# Side-chain substitutions in a minibinder against a putative methylated DNA-protein cysteine methyltransferase

An arginine on a target helix, immediately followed by a tryptophan, was the most distinctive residue of the binding site. The target was a putative methylated DNA-protein cysteine methyltransferase from Gammaproteobacteria, and the binder was an 84-residue helical miniprotein. All structures, and all gains, losses and ties reported here, were computed rather than measured.

Target sequence: MNDSQKIYQVLHSIPKGRLCSYGEVAKLAGLPGKARWVGKLLSQLPADSKLPWFRVINAQGKISFPPGSESHSRQLNHLIEEGSADHQGKILWRECRWC

Starting binder sequence: SIMDELIELLKEIFKDQGGIDEDEAKDFVLSKYEAIKDMPESEWAESVRDYLAIILDDYSKVSKELINKFVDAQLEYAKEKAAQ

Predicted structure:
Amino acid sequence: MNDSQKIYQVLHSIPKGRLCSYGEVAKLAGLPGKARWVGKLLSQLPADSKLPWFRVINAQGKISFPPGSESHSRQLNHLIEEGSADHQGKILWRECRWC
Amino acid sequence: SIMDELIELLKEIFKDQGGIDEDEAKDFVLSKYEAIKDMPESEWAESVRDYLAIILDDYSKVSKELINKFVDAQLEYAKEKAAQ
């Protein structure tokens, strides 16, 4: 299984309502230190991808996209819908961290 | 060249973010060009900023000036390639 497939397998495994960091996804895929590669692969996902890309956030427990950007709002809305962020937009990192 | 400038900007951007080698930097630039070339030009800058934001450990620690220089250079690279 190539490195991309390993990362996709981990991404697919993240349960609804749970969160991982890019570095944790890389580590679980057997690719410690490759958080940047995870970020690259997620940025390349097709628009109709069913992989739960939005469950991956940075190690500080925040959405990587700049606050106020469209991408930030789209990801945050997914997290609110799943209950990993509250209605005020606070990401419940400690409560929902899967790894 | 614009590619050389982009590589040097990425080395500076990633200096305190775990570093980046030239092959990885070049792959970053080429991959982002392939991703944006079929998008409306009005969306290019945000797409490039979003990509940087994903792959940096902490986007907020990189100077806005350096980010803007990279975004501008990447868009220039994309326009140059589109003209070929």
């Amino acid at each position: 299984m190539n490195d991309s497939q390993k990362i996709y397998q981990v991404l697919h495994s993240i349960p609804k309502g749970r969160l991982c960091s890019y570095g944790e996804v890389a580590k679980l895929a057997g690719l410690p230190g490759k958080a940047r590669w995870v970020g690259k692969l997620l940025s390349q996902l097709p628009a109709d991808s069913k992989l739960p890309w939005f469950r991956v956030i940075n190690a500080q427990g925040k959405i990587s996209f700049p606050p106020g950007s469209e991408s930030h709002s789209r990801q945050l809305n997914h997290l609110i819908e799943e209950g990993s962020a509250d209605h005020q937009g606070k990401i419940l990192w400690r409560e929902c961290r899967w790894c | 060249s614009i590619m050389d400038e982009l590589i040097e900007l990425l080395k500076e951007i990633f200096k305190d973010q775990g570093g980046i080698d030239e092959d990885e930097a070049k792959d970053f630039v080429l991959s982002k060009y392939e991703a944006i070339k079929d998008m409306p030009e009005s969306e290019w800058a945000e797409s490039v900023r979003d990509y940087l934001a994903i792959i940096l450990d902490d986007y907020s620690k990189v100077s806005k000036e350096l980010i803007n220089k990279f975004v501008d250079a990447q868009l220039e690279y994309a326009k140059e390639k589109a003209a070929q």

In the starting model, target R36 formed a salt bridge with binder E24, made backbone hydrogen bonds with binder Q17 and G19, and lay against binder F14. Target K40 paired with binder D27. The binder's third helix covered target G39, K40, S43 and F65, and the following loop reached target P66. Each step was compared with the best design up to that point, termed the reference.

## Step 1: K to R at position 32

For K to R at position 32, in the binder's second helix, the predicted affinity improved. The lysine had made no persistent contact, whereas the arginine hydrogen-bonded to target S43. The longer reach and additional donors of the guanidinium group probably made this possible. The variant became the reference.

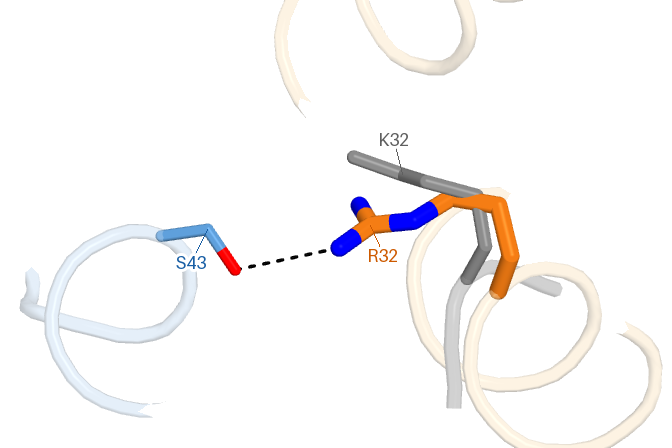
K to R at position 32 beside target S43, with the old side chain in gray, the new one in orange and the target in blue. These views use one predicted model apiece and draw its polar contacts as dashes; the text follows the consensus of the predictions, so the two can differ.

## Step 2: A to V at position 35

With A to V at position 35, also in the second helix, the modelled interaction benefited greatly. The alanine had no stable target contact, and the valine only grazed target Q44. Elsewhere, binder F28 settled against target R36 and W37, and binder E24 against W37, while binder Y51 left target S43 and binder I55 left R36. The branched side chain may have acted indirectly, by adjusting how the helix sat on the target. This substitution was carried forward.

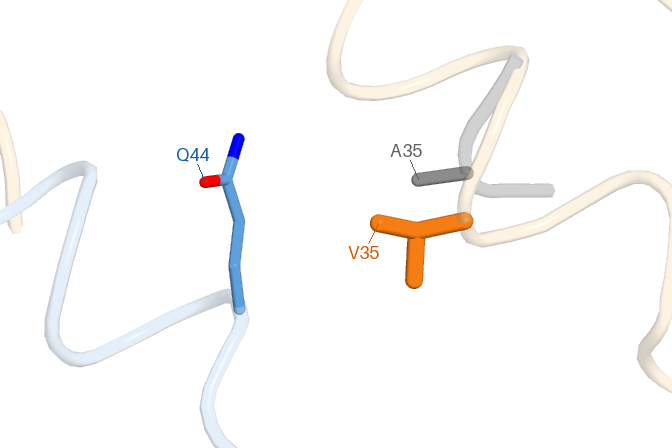
A to V at position 35, shown with target Q44.

## Step 3: I to L at position 20 and E to S at position 24

With I to L at position 20 and E to S at position 24, the predicted affinity fell sharply, and no reliable complex was modelled. Binder I20, in a loop, had only brushed target R36, whereas E24 had formed a salt bridge with it and lain against W37. Serine lacks the charge and length for that role, a plausible cause, although the two substitutions were not separated. Both were discarded.

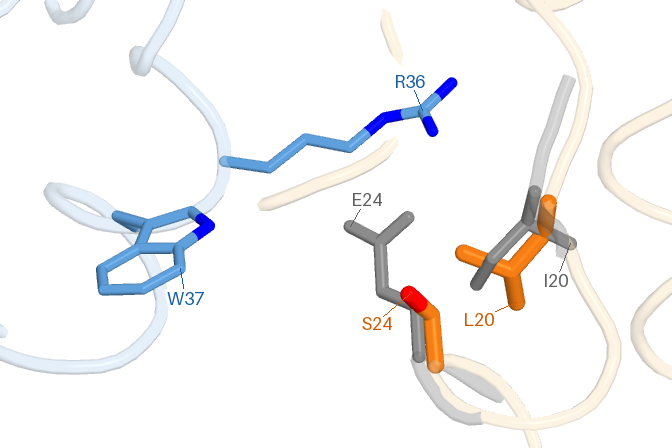
I to L at position 20 and E to S at position 24, with target R36 and W37.

## Step 4: F to N at position 28

Replacing F with N at position 28 left the computed affinity about the same. The phenylalanine had rested on target R36, W37 and K40, while the smaller, polar asparagine scarcely reached K40. The contacts of binder E24 with W37 and binder A53 with target F65 also disappeared. Binder Y51 regained target S43 and binder I55 regained R36, which may have compensated. The reference kept F28.

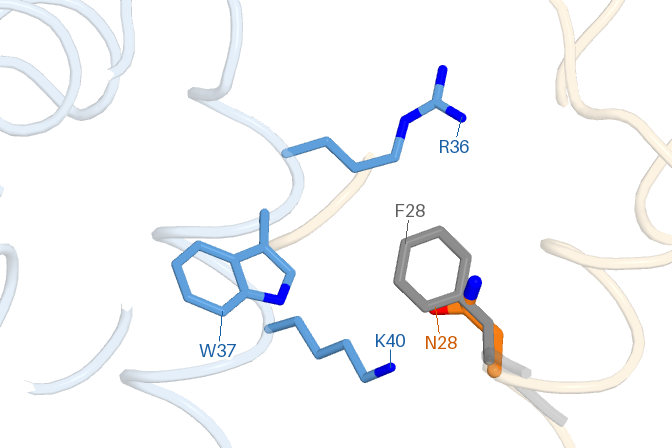
F to N at position 28, with target R36, W37 and K40.

## Step 5: F to Y at position 28 and A to E at position 53

For F to Y at position 28 with A to E at position 53, the predicted affinity was severely compromised, and the binder could not be placed reliably. Tyrosine added a hydroxyl to the ring facing target R36, W37 and K40. Glutamate put a larger, charged group where the third helix met target F65. The latter seemed the poorer chemical match, but neither substitution was tested alone, and neither was kept.

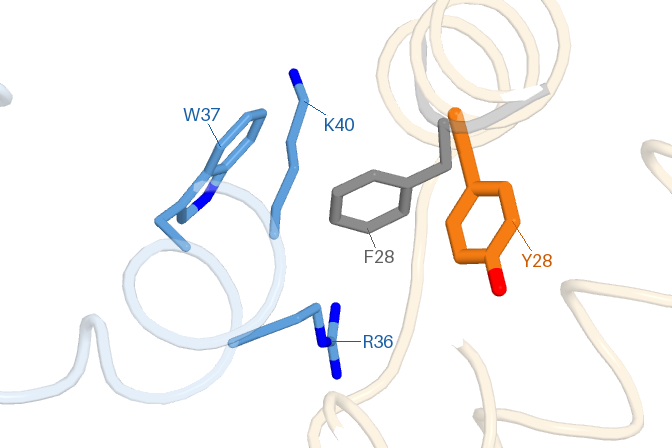
F to Y at position 28, overlaid on the reference pose, with target R36, W37 and K40.

## Step 6: D to I at position 50

With D to I at position 50, the modelled interaction suffered greatly, leaving no well-defined binding mode. The aspartate, in the third helix, had lain against target F65 and hydrogen-bonded to target S71. Isoleucine could in principle suit the aromatic ring but cannot make that bond, suggesting that the polar contact mattered. D50 was retained.

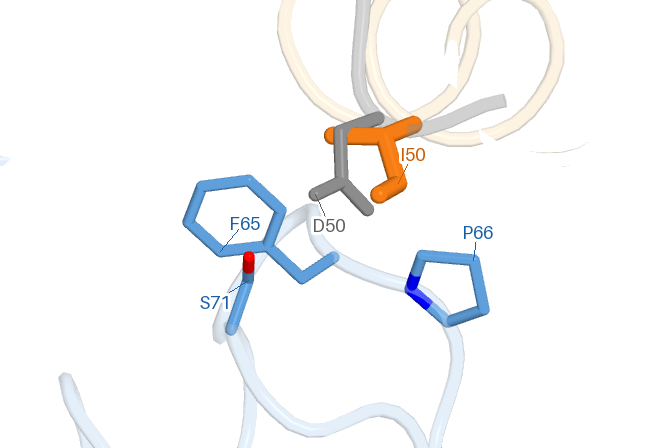
D to I at position 50, with target F65, P66 and S71.

## Step 7: A to W at position 53

With A to W at position 53, the expected affinity dropped steeply, and no dependable complex emerged. The alanine's methyl group had sat directly against target F65, where there was probably no room for an indole ring. The reference was unchanged.

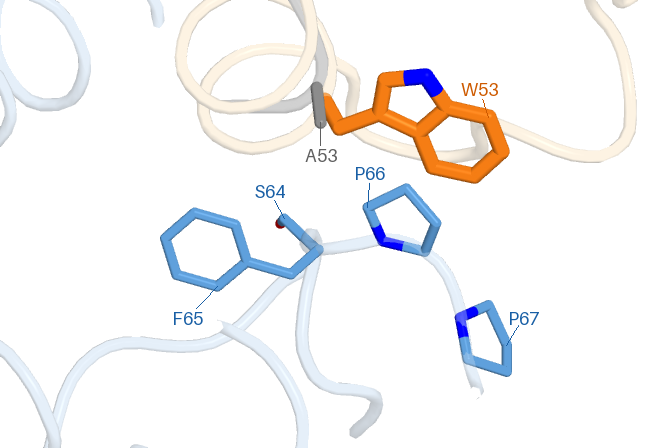
A to W at position 53, with target S64, F65, P66 and P67.

## Step 8: I to F at position 55

Exchanging I for F at position 55 made the predicted affinity much worse. The isoleucine, in the third helix, had contacted target K40. The phenylalanine kept that contact and added packing and a backbone hydrogen bond with target R36, while binder Y51 gained target S43 and binder A53 gained target P66. However, binder F28 lost R36 and W37, and binder E24 lost its packing on W37. The ring may have displaced the second helix, although similar losses had been tolerated in step 4. It was not kept.

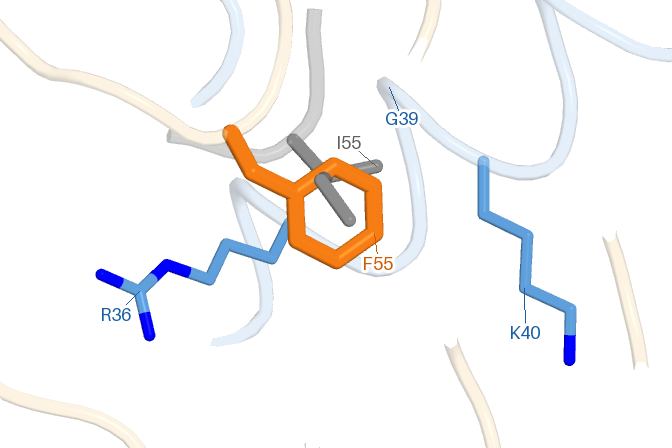
I to F at position 55, with target R36, G39 and K40.

## Step 9: D to L at position 57

For D to L at position 57, in the loop after the third helix, the computed affinity declined greatly. Both side chains made only marginal contact with target Q60, and binder I55 shifted from target K40 to R36. These small differences did not explain the loss. Aspartate may have supported the loop's shape or complemented the basic target surface, and it was retained.

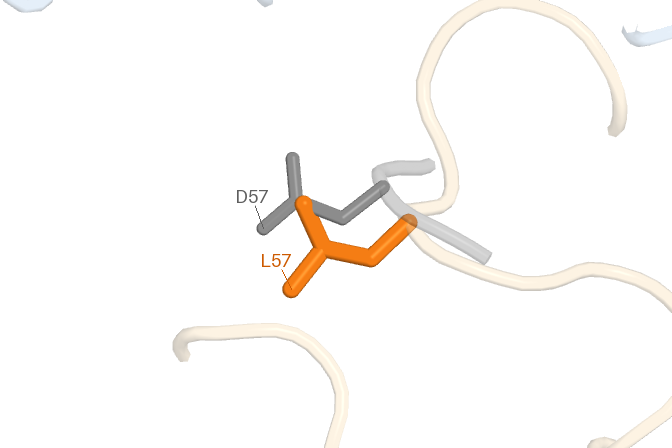
D to L at position 57, with no target residue near enough to be drawn.

## Step 10: I to E at position 55

With I to E at position 55, the predicted interaction was heavily impaired, and the binder's placement became uncertain. Although glutamate might have paired with target K40 or R36, it could not reproduce the isoleucine's nonpolar packing along K40. Together with step 8, this suggested a preference for a medium-sized aliphatic side chain. I55 stayed.

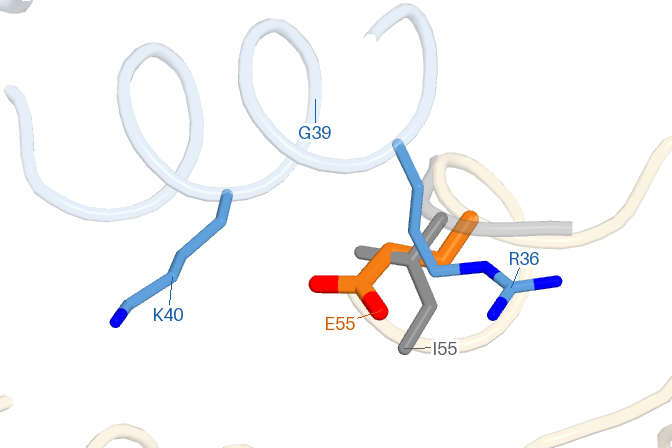
I to E at position 55, with target R36, G39 and K40.

## Step 11: D to S at position 50

With D to S at position 50, the predicted affinity fell a long way, and no convincing complex was obtained. Serine can form hydrogen bonds, but it is shorter than aspartate and uncharged. Polarity alone was apparently insufficient to hold target S71 and F65, and the substitution was dropped.

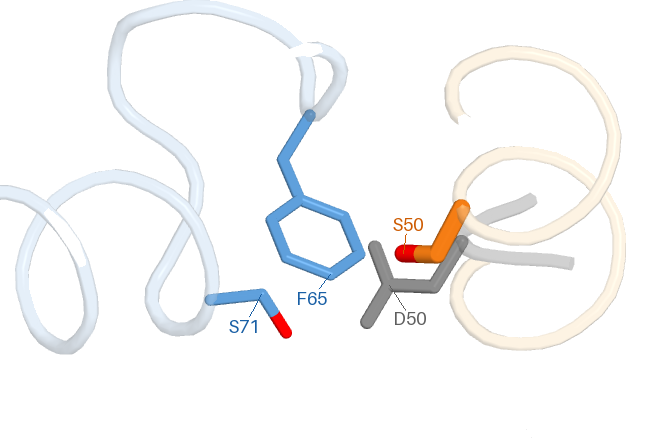
D to S at position 50, with target F65 and S71.

## Step 12: R to E at position 32

Changing R to E at position 32 greatly worsened the modelled affinity. The arginine had hydrogen-bonded to target S43, including its backbone, whereas the glutamate found no lasting partner. Binder A53 also lost target F65. As in step 1, the site appeared to favor a long hydrogen-bond donor, and R32 was retained.

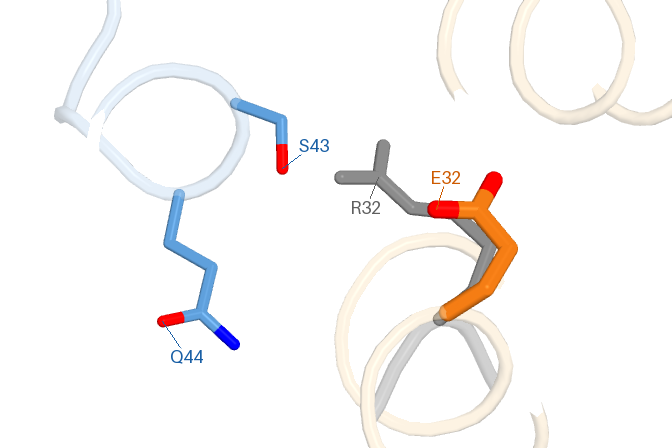
R to E at position 32, with target S43 and Q44.

## Step 13: A to S at position 53

For A to S at position 53, the predicted affinity was strongly compromised, with no reliable binding mode. Serine adds only a hydroxyl, so bulk alone seemed an unlikely explanation. The spot against target F65 probably required a group that was both small and nonpolar. The reference kept A53.

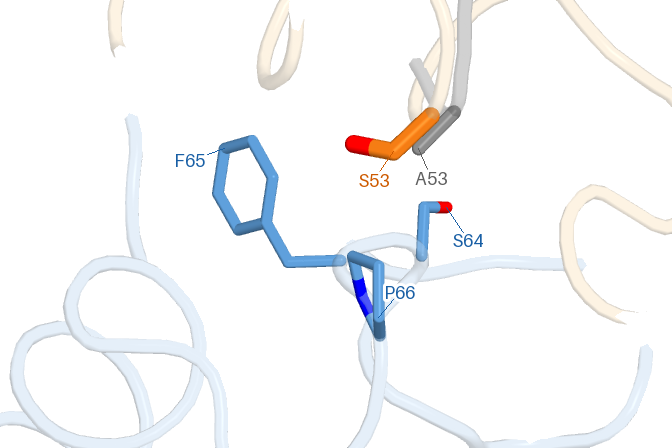
A to S at position 53, with target S64, F65 and P66.

## Step 14: I to M at position 54

With I to M at position 54, in the third helix, the modelled interaction benefited. The isoleucine had contacted target Y22, G39 and F65. Methionine gave up Y22, kept G39 and F65, and reached L42 and S43. Its flexible, unbranched chain probably fitted better into the hollow beside the target glycine. This variant became the reference.

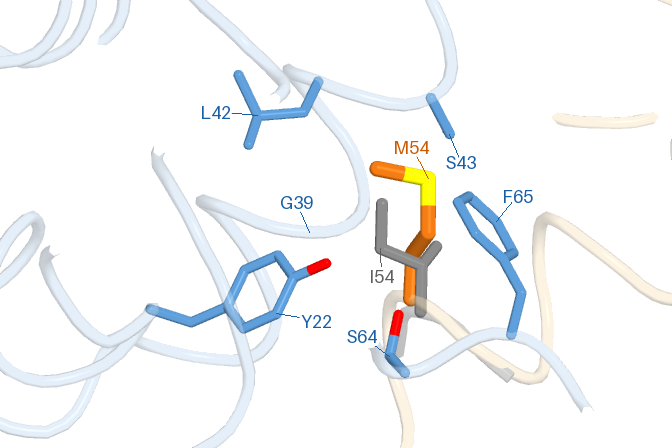
I to M at position 54, with target Y22, G39, L42, S43, S64 and F65.

## Step 15: F to W at position 14 and M to G at position 54

With F to W at position 14 and M to G at position 54, the expected affinity plunged, and the complex could not be modelled reliably. Tryptophan enlarged the first-helix ring lying against target R36. Glycine removed the side chain bridging target G39, L42, S43 and F65, and it also tends to destabilize helices. Either substitution could have been responsible, and both were discarded.

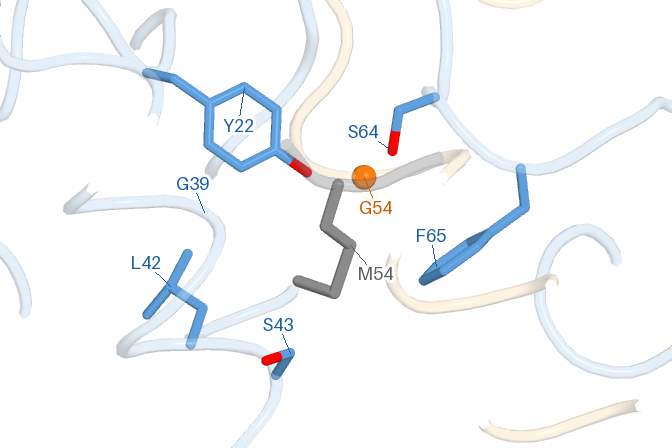
M to G at position 54, overlaid on the reference pose, with target Y22, G39, L42, S43, S64 and F65.

## Step 16: D to T at position 50

Replacing D with T at position 50 made the computed affinity far worse. Threonine still met target F65 but lost the hydrogen bond to S71. Binder A53 gained a backbone hydrogen bond with target S64, binder I55 gained target R36 and G39, and binder E46 no longer sat near the like-charged target E70, yet these changes did not compensate. With steps 6 and 11, this pointed to a specific need for the carboxylate, and D50 stayed.

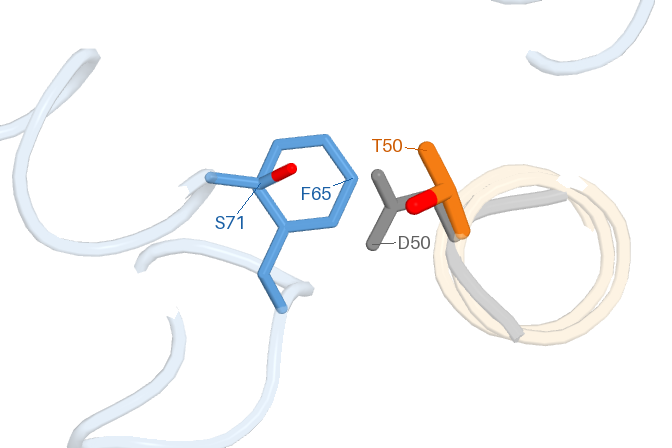
D to T at position 50, with target F65 and S71.

## Step 17: D to T at position 27 and Y to F at position 51

For D to T at position 27 with Y to F at position 51, the predicted affinity improved. Threonine, in the second helix, kept the contact with target W37 but gave up the salt bridge to target K40, and binder S31 also lost its hydrogen bond to K40. Phenylalanine lay against K40 as the tyrosine had. Less polar surroundings may have suited the indole and the lysine's aliphatic stem, but the contacts did not account for the gain, and neither substitution could be credited alone. Both were carried forward.

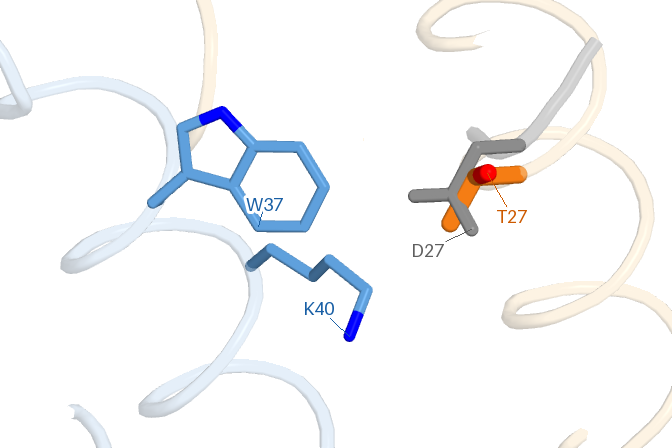
D to T at position 27, with target W37 and K40.

## Step 18: Y to V at position 59

With Y to V at position 59, the modelled interaction suffered severely, and no trustworthy placement remained. The tyrosine, in a binder loop, had rested on target P66. Aromatic rings pack well against proline, and valine was probably too short to replace this one. Y59 was retained.

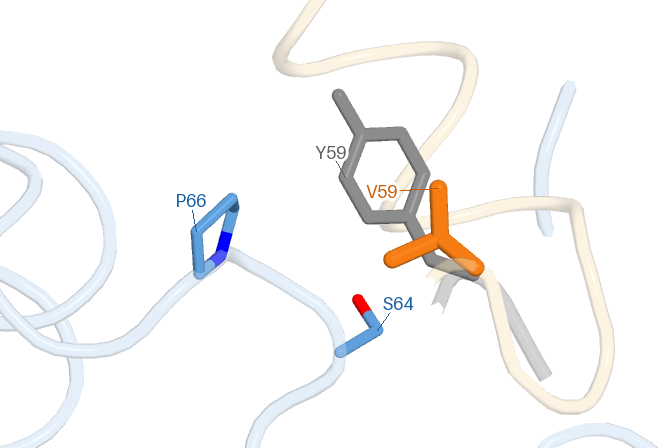
Y to V at position 59, overlaid on the reference pose, with target S64 and P66.

## Step 19: A to I at position 53

With A to I at position 53, the predicted affinity fell sharply, without a well-defined complex. Isoleucine preserved the nonpolar character facing target F65 but added branched bulk. Alongside the tryptophan and serine variants, this suggested room for little more than a methyl group. A53 was kept.

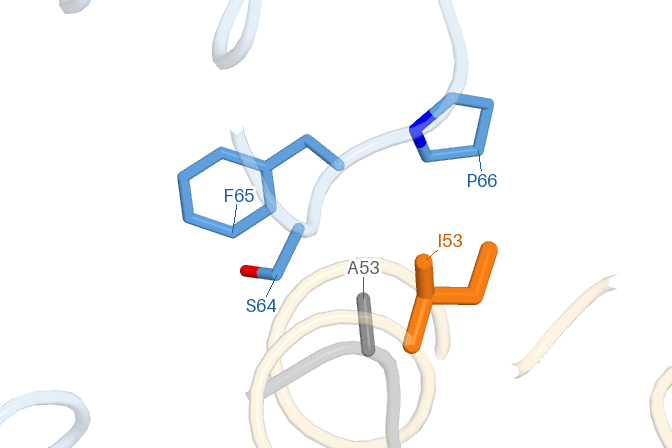
A to I at position 53, overlaid on the reference pose, with target S64, F65 and P66.

## The resulting design and the preferences of the site

The best design was the variant from step 17, which differed from the start by T27, R32, V35, F51 and M54. Its interface was modelled with confidence, and its predicted affinity was far above that of the starting binder.

Final binder sequence: SIMDELIELLKEIFKDQGGIDEDEAKTFVLSRYEVIKDMPESEWAESVRDFLAMILDDYSKVSKELINKFVDAQLEYAKEKAAQ

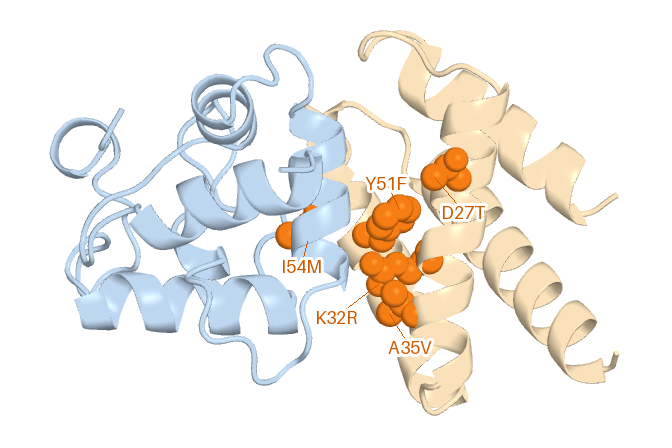
The final complex, with the target in pale blue, the binder in pale orange and the side chains that differ from the start as orange spheres.

Around target F65, the predictions favored a closely matched set of binder residues: an aspartate at position 50 to hydrogen-bond with target S71, an alanine at 53, and a methionine at 54 extending to target G39, L42 and S43. They also favored an aromatic ring at 59 against target P66 and an aspartate at 57.

Along the target helix, the best models held R36 with binder E24, F14 and backbone hydrogen bonds from Q17 and G19. They favored an arginine at position 32 for target S43 and a valine at 35, despite its slight direct contact. Target K40 was best served by nonpolar packing from binder F51 and I55, in combination with T27, and its salt bridge appeared dispensable. Binder position 28 tolerated asparagine despite the extensive contacts of its phenylalanine.

The predictions disfavored added bulk or polarity at position 53, neutral replacements at 50, aromatic or acidic side chains at 55, an acid at 32, leucine at 57 and a short side chain at 59. Shortening E24 or M54 was also disfavored, although each was tested only alongside another substitution.